# Side-chain swaps in a minibinder against a wheat repeat protein

The binder covered a mostly helical surface, with nonpolar side chains among polar and charged ones, on the pentacotripeptide-repeat region of a PRORP domain-containing protein from Triticum aestivum.

Target sequence: MKAALDVLQLMKKNGVNPNVQIFNVVIHGFCCDSKVHQAMAFLTQMVGAGLSPNTVTFNPLISGHCSMGEIKIAIQLLGLMEDYGVLPDRQTYAIFIDAHCEAD

Starting 85-residue binder: SPREGESELLREMGGSRISARTATAFAEALKERYGGNYERVPDNILEVIRLIREAVRRSSSSSSSSARAALELLEEILEAIERAR

Predicted complex (target, then binder):
């Protein structure tokens, strides 16, 4: 996460356009650190840069909000996936069905 | 602030609505996971089911036949869980 964040910040500083993959690594890293609200800011930046989120983008955010007990926000993100034309996958539904906090 | 940007994105994009297709897929996955063992459904999953039901109702296509079918399926699952518990 730290290295990926440094790369992202350096790319932006030098006017280099980041890609979906670097944003996904940063988002996942913040979610793993229980900083899901900071990860949400990078989703906003990603969209603002004209990049298209995918399931790899959304699933960590949904999982992070679920683990924090923010189920309503997690469901809003599920709806947002559809607004971007991103089809929820089996992993997405498992987050909600297993309460993900019961699964490793 | 990250939380202000988060709220703005969710509000502007209408992320509190769920399609009939997604709701049906969720319900089918739920039946696969808990079918025959509905007494084991945790309370937080009950909350998820209720919130998804409301999200389908808020959809602009909520009166469609597929939306009604999704809602009926979610209601059937909720009733089955209540009977089992």
């Amino acid at each position: 996460m730290k290295a990926a964040l440094d790369v992202l910040q350096l790319m932006k500083k030098n006017g280099v356009n980041p890609n979906v993959q670097i944003f996904n690594v940063v988002i996942h890293g913040f979610c793993c650190d229980s900083k899901v609200h900071q990860a949400m800011a990078f989703l906003t930046q990603m969209v603002g840069a004209g990049l298209s989120p995918n399931t790899v983008t959304f699933n960590p955010l949904i999982s992070g909000h679920c683990s924090m007990g923010e189920i309503k926000i997690a469901i809003q993100l599920l709806g947002l996936m559809e607004d971007y034309g991103v089809l929820p996958d089996r992993q997405t539904y498992a987050i909600f069905i297993d309460a993900h906090c019961e699964a490793d | 602030s990250p939380r202000e940007g988060e709220s703005e994105l969710l509000r502007e994009m209408g992320g509190s609505r769920i399609s009939a297709r997604t709701a049906t897929a969720f319900a089918e996955a739920l039946k696969e996971r808990y079918g025959g063992n509905y007494e084991r459904v945790p309370d937080n999953i009950l909350e998820v089911i209720r919130l998804i039901r409301e999200a389908v109702r808020r959809s602009s296509s909520s009166s469609s036949s597929s939306a009604r079918a999704a809602l009926e399926l979610l209601e059937e699952i909720l009733e089955a869980i209540e009977r089992a518990r």

All structures and outcomes here came from computation, and no affinity was measured. Each variant introduced swaps into the incumbent, the best design up to that point. Residues belong to the binder unless assigned to the target.

## Phenylalanine 26 to methionine, tyrosine 34 to valine, leucine 51 to glycine

Phe26 lay against target Tyr93 and Ile97, Tyr34 hydrogen-bonded to the latter's backbone, and Leu51 met target Lys72 and Ile75. Predicted affinity probably stayed level with the incumbent, which was retained. Met26 added target Phe96, perhaps offsetting the contacts lost by Val34 and Gly51.

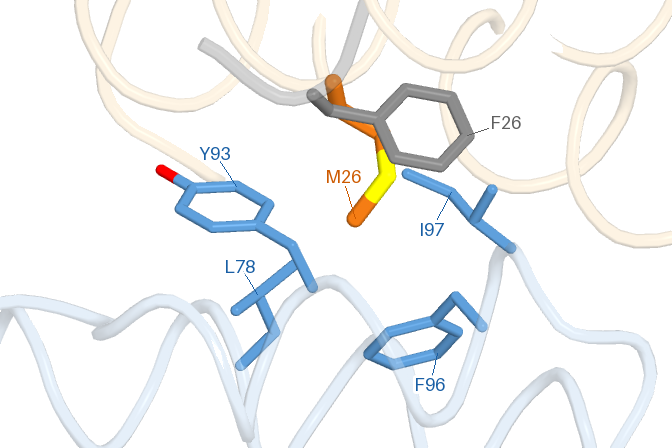
Phenylalanine 26 (gray) to methionine (orange), with target Tyr93, Phe96 and Ile97 (blue). Here and below, any dashes link polar atoms that lie close in one sampled model; some don't hold up in repeat predictions, and the text doesn't count them.

## Leucine 10 to arginine, glycine 15 to arginine, isoleucine 45 to leucine

Leu10 touched target Gln76, which Gly15 grazed, while Ile45 met target Ile97 and Ala99. The computed binding outlook was likely neutral, and the swaps were dropped. Leu45 kept target Ile97, and neither arginine found a steady partner.

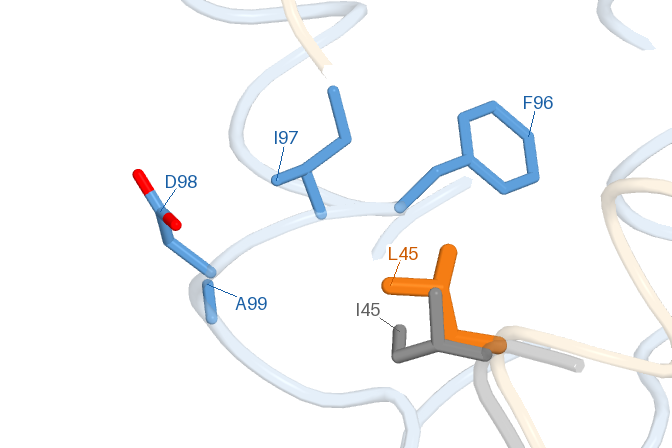
Isoleucine 45 to leucine, near target Ile97 and Ala99.

## Threonine 22 to lysine

Thr22, in the first helix, sat among target Leu78, Glu82 and Tyr93 and hydrogen-bonded to the glutamate. Modelled affinity declined steeply from the incumbent. The variant could not be placed reliably. Lysine was probably too long for this site, despite the nearby opposite charge.

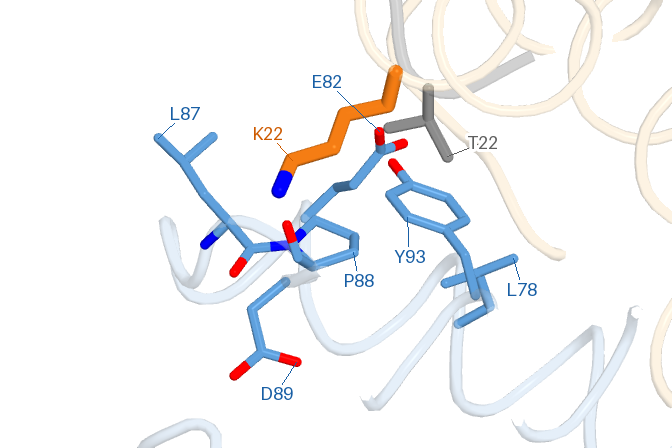
Threonine 22 to lysine, overlaid on the earlier pose, with target Leu78, Glu82 and Tyr93.

## Leucine 9 to lysine

Leu9, in the opening loop, rested on target Leu43 and Leu80. The mutant was expected to bind less avidly than the incumbent. Lys9 only brushed target Thr44, suggesting that its charge did not suit the leucine patch.

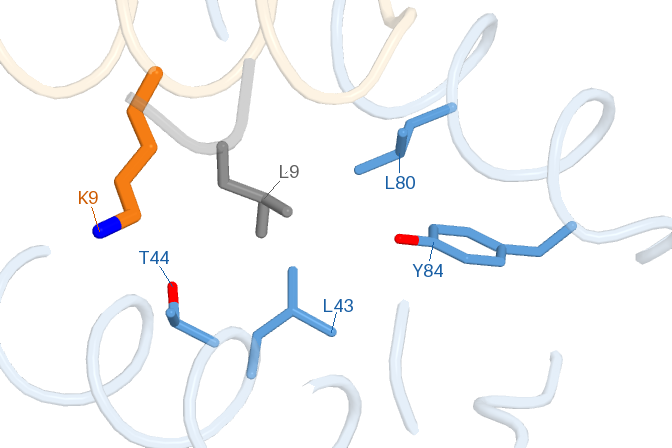
Leucine 9 to lysine, near target Leu43, Thr44 and Leu80.

## Isoleucine 18 to valine, phenylalanine 26 to serine, valine 48 to isoleucine

Ile18 contacted target Leu78, Phe26 covered target Tyr93 and Ile97, and Val48 met target Ile71 and Phe96. The prediction called for greatly reduced binding. No dependable arrangement emerged. Losing the aromatic ring was a plausible cause, although no swap was isolated.

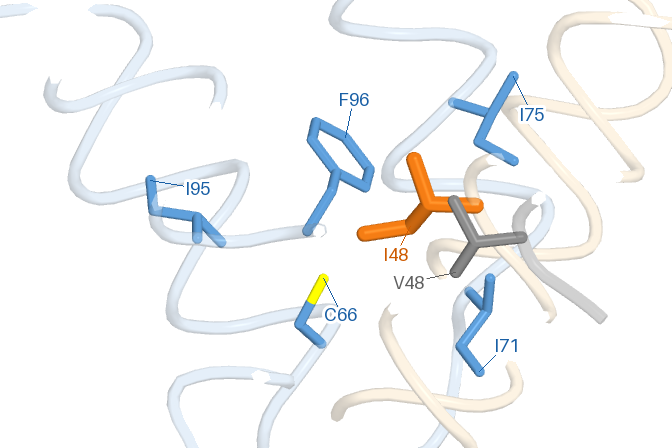
Valine 48 to isoleucine, overlaid on the earlier pose, with target Ile71 and Phe96.

## Leucine 10 to methionine

Leu10 leaned on target Gln76. The variant's predicted affinity probably sank below the incumbent's. Met10 reached target Ile73 instead, and Met13 picked up target Gln76. This exchange did not explain the decline.

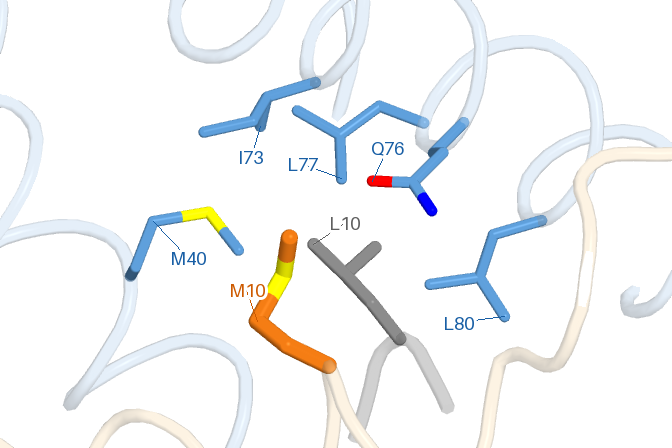
Leucine 10 to methionine, near target Ile73 and Gln76.

## Arginine 17 to proline, isoleucine 18 to methionine, leucine 51 to valine

Arg17 skimmed target Gly79 and Glu82, Ile18 met target Leu78, and Leu51 touched target Lys72 and Ile75. The modelled binding outlook was strongly negative. The binder's placement became uncertain. Proline may have distorted the loop, but either accompanying swap could have contributed.

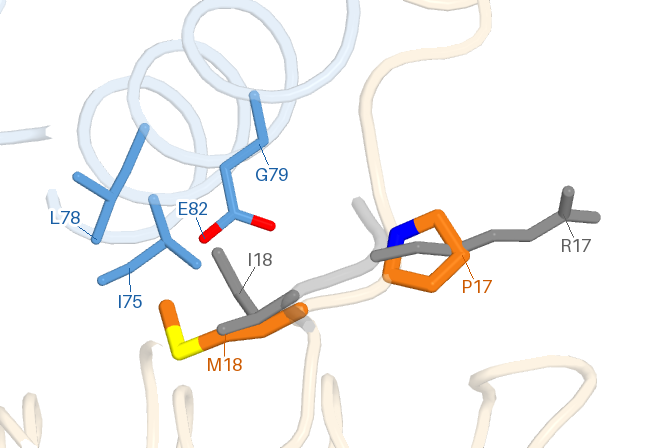
Isoleucine 18 to methionine and arginine 17 to proline, near target Leu78 and Glu82.

## Asparagine 44 to arginine

Asn44, in the second helix, made only glancing contact with target Ile71, Ala99 and Cys101. Computed affinity improved, and this variant became the incumbent. Arg44 lay against target Cys101 and formed a salt bridge with target Glu102, while Ile52 left target Ile75. Greater reach may have helped, with the role of charge unresolved.

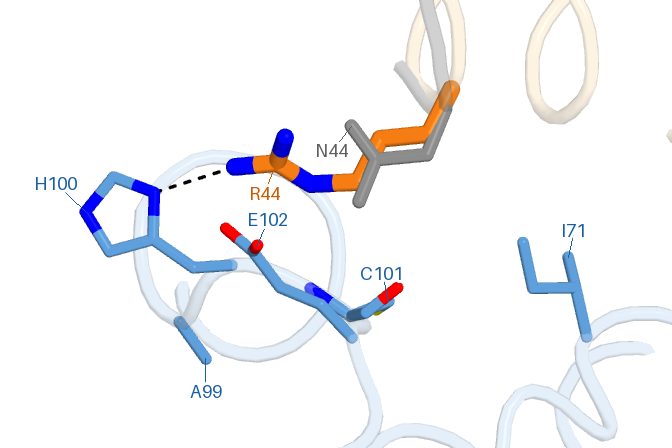
Asparagine 44 to arginine, near target Cys101 and Glu102.

## Glutamate 6 to proline, serine 16 to proline, isoleucine 45 to valine

Glu6 grazed target His37, Ser16 met target Gln76, and Ile45 touched target Ile97. The mutant was predicted to bind more avidly, and all three swaps were carried forward. Pro6 reached target Ile73, Pro16 spanned target Lys72, Ile75 and Gln76, and Val45 added target Ala99. The prolines may have stiffened the loop while supplying nonpolar surface, though individual contributions were unknown.

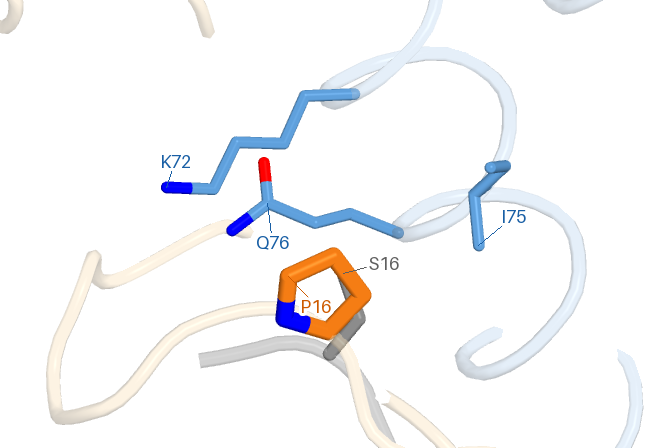
Serine 16 to proline, near target Lys72, Ile75 and Gln76.

## Glycine 5 to alanine

Gly5 lightly brushed target His37. The prediction indicated essentially no effect on binding, so glycine stayed. Ala5 had no lasting target contact, consistent with a peripheral loop position.

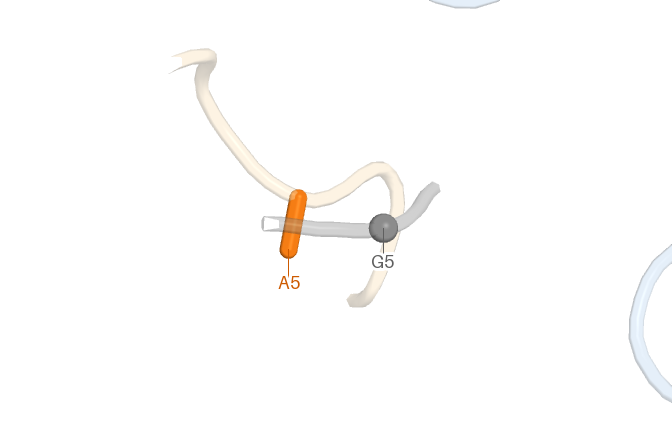
Glycine 5 to alanine, with the old binder overlaid on the new pose and no target residue close enough to draw.

## Glutamate 4 to aspartate, glutamate 12 to threonine, phenylalanine 26 to tyrosine

Glu4 skimmed target His37, Glu12 lacked a steady partner, and Phe26 covered target Tyr93 and Ile97. Modelled affinity probably stayed level, leaving the incumbent in place. Tyr26 kept both contacts and added target Phe96, hydrogen-bonding to its backbone. Leu30 lost target Ile97, possibly cancelling that gain, and Asp4 and Thr12 made little or no contact.

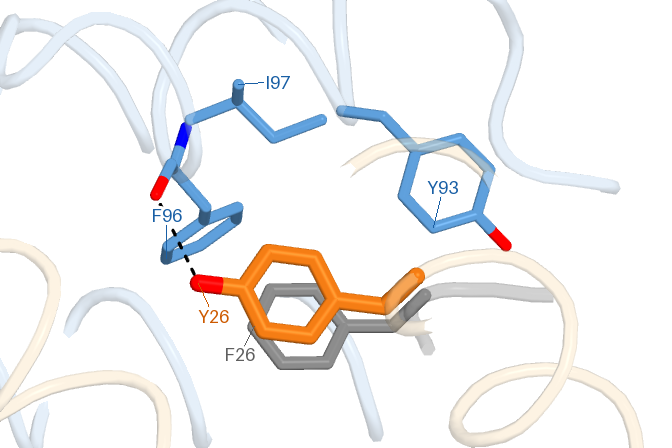
Phenylalanine 26 to tyrosine, near target Tyr93, Phe96 and Ile97.

## Leucine 10 to isoleucine, valine 48 to phenylalanine, leucine 51 to glutamine

Leu10 now touched target Met40, Gln76 and Leu77, Val48 met target Phe96, and Leu51 lay on target Ile71 and Ile75. The predicted binding outlook was likely negative. Ile10 disengaged, Phe48 added target Ile75, and Gln51 traded target Ile71 for Lys72. Ile18 also lost its contacts, suggesting that the combination unsettled the loop.

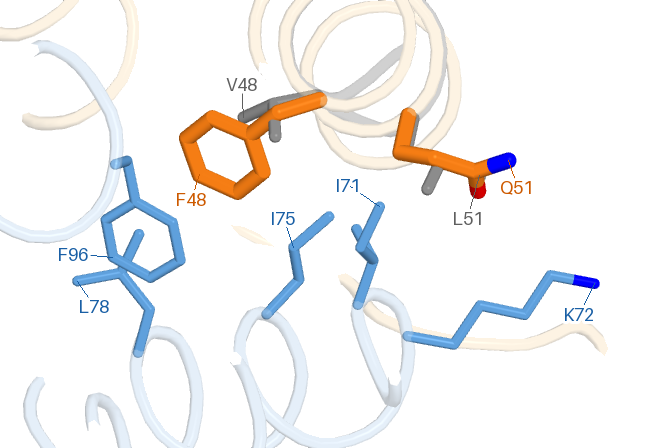
Valine 48 to phenylalanine and leucine 51 to glutamine, near target Ile71, Ile75 and Phe96.

## Arginine 44 to glutamate

Arg44 rested against target Ile71 and Glu102, by now without its salt bridge. Computed affinity showed no real departure from the incumbent, and arginine was retained. Glu44 only grazed target Cys101 and Ala103. Tolerance of the reversal suggested that positive charge here was dispensable in this design.

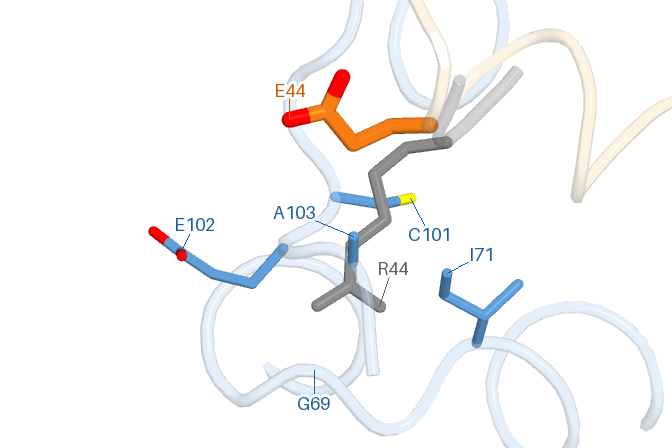
Arginine 44 to glutamate, near target Cys101, Glu102 and Ala103.

## Proline 6 to glutamate, leucine 9 to methionine, isoleucine 18 to alanine

Pro6 touched target Ile73, Leu9 met target Leu43 and Leu80, and Ile18 bridged target Ile75 and Leu78. The mutant was expected to bind less avidly than the incumbent. Glu6 moved to target Met40, Met9 contacted target Thr44 and Leu80, and Ala18 merely brushed target Glu82. Lost nonpolar packing was a likely cause, though not traceable to one swap.

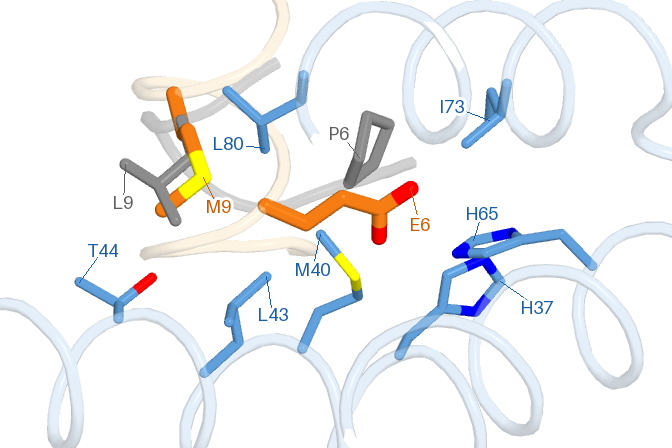
Leucine 9 to methionine and proline 6 to glutamate, near target Met40, Ile73 and Leu80.

## Leucine 10 to phenylalanine, arginine 11 to aspartate, glutamate 47 to asparagine

Leu10 contacted target Met40, Gln76 and Leu77, Arg11 had no steady partner, and Glu47 skimmed target Ile71. The predicted call was little change in binding, and the incumbent stood. Phe10 kept leucine's contacts and added target Ile73, suggesting room for a ring. Asp11 and Asn47 did not engage.

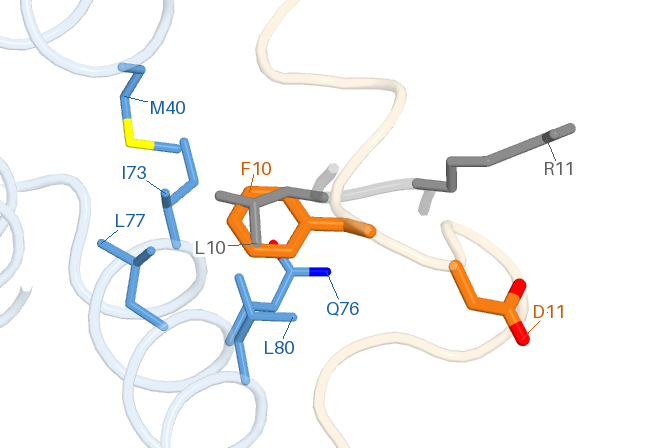
Leucine 10 to phenylalanine and arginine 11 to aspartate, with target Met40, Ile73 and Leu77.

## Arginine 11 to glutamine

Arg11 made no sustained target contact. Predicted affinity probably remained level with the incumbent, so the swap was not kept. Gln11 was equally detached, and Leu9 lost target Leu80 without evident cost.

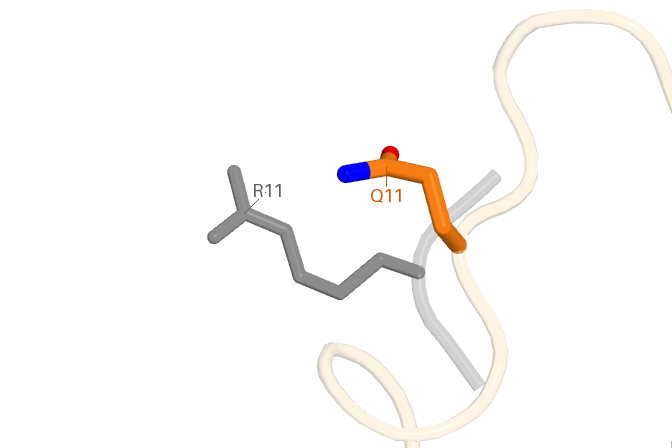
Arginine 11 to glutamine, with no target residue close enough to draw.

## Isoleucine 18 to leucine

Ile18 lay across target Ile75 and Leu78. The computed binding outlook was likely neutral, and isoleucine stayed. Leu18 preserved both contacts, suggesting that nonpolar bulk mattered more than exact branching.

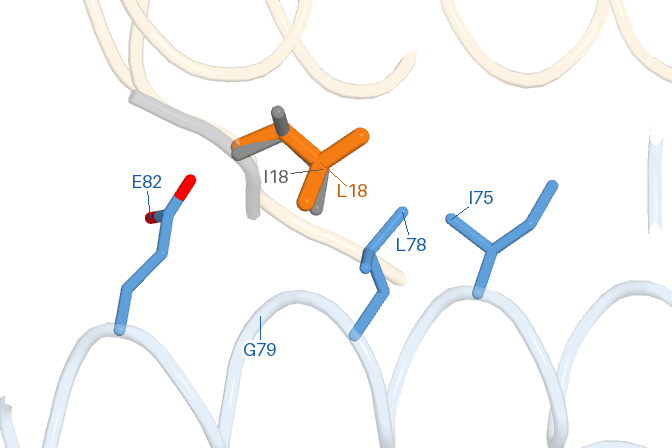
Isoleucine 18 to leucine, near target Ile75 and Leu78.

## Proline 16 to tyrosine, isoleucine 18 to glutamate, arginine 33 to leucine

Pro16 spanned target Lys72, Ile75 and Gln76, Ile18 met target Ile75 and Leu78, and Arg33 formed a salt bridge with target Asp98. Modelled affinity fell far below the incumbent's. The binder sat differently, with Glu18 against target Ile97 and Leu33 on proline's former patch. Placing charge at a nonpolar site and removing the salt bridge may both have disfavored the original arrangement.

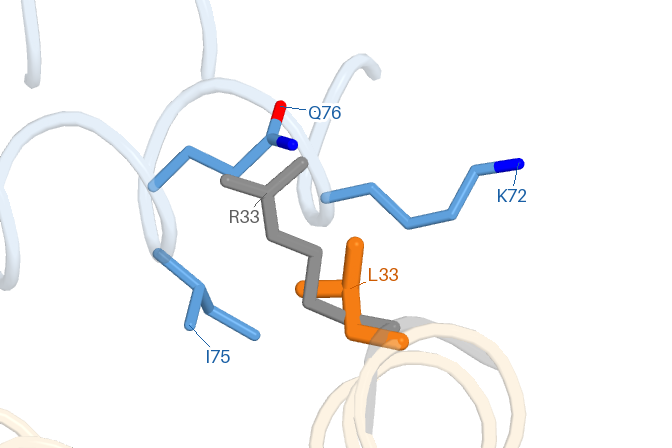
Arginine 33 to leucine, with the old binder overlaid on the new pose, near target Lys72, Ile75 and Gln76.

## The final design and the target's preferences

The best design combined asparagine 44 to arginine, glutamate 6 to proline, serine 16 to proline and isoleucine 45 to valine. Its interface was confidently modelled, and its predicted binding exceeded that of the start.

Final sequence: SPREGPSELLREMGGPRISARTATAFAEALKERYGGNYERVPDRVLEVIRLIREAVRRSSSSSSSSARAALELLEEILEAIERAR

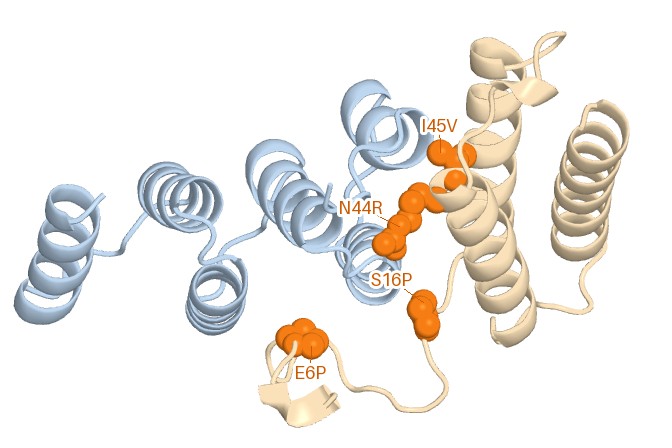
The final complex, with the target pale blue, the binder pale orange and the changed side chains as orange spheres.

In the loop, the predictions favored nonpolar side chains: Leu9 on target Leu43 and Leu80, leucine or phenylalanine at position 10, and isoleucine or leucine at position 18 over target Ile75 and Leu78. Pro6 and Pro16 were favored as a group with Val45.

In the helices, they favored the small, hydrogen-bonding Thr22 beside target Glu82 and a large, mostly nonpolar residue at position 26 over target Tyr93 and Ile97. Position 44 accepted a long side chain of either charge. Arg33 paired with target Asp98 and Val48 covered target Phe96, although neither was tested alone.

The predictions argued against lysine at position 9 and especially at 22, and against methionine at 10. Less specifically, they disfavored combinations that shrank or charged position 18 or put serine at 26.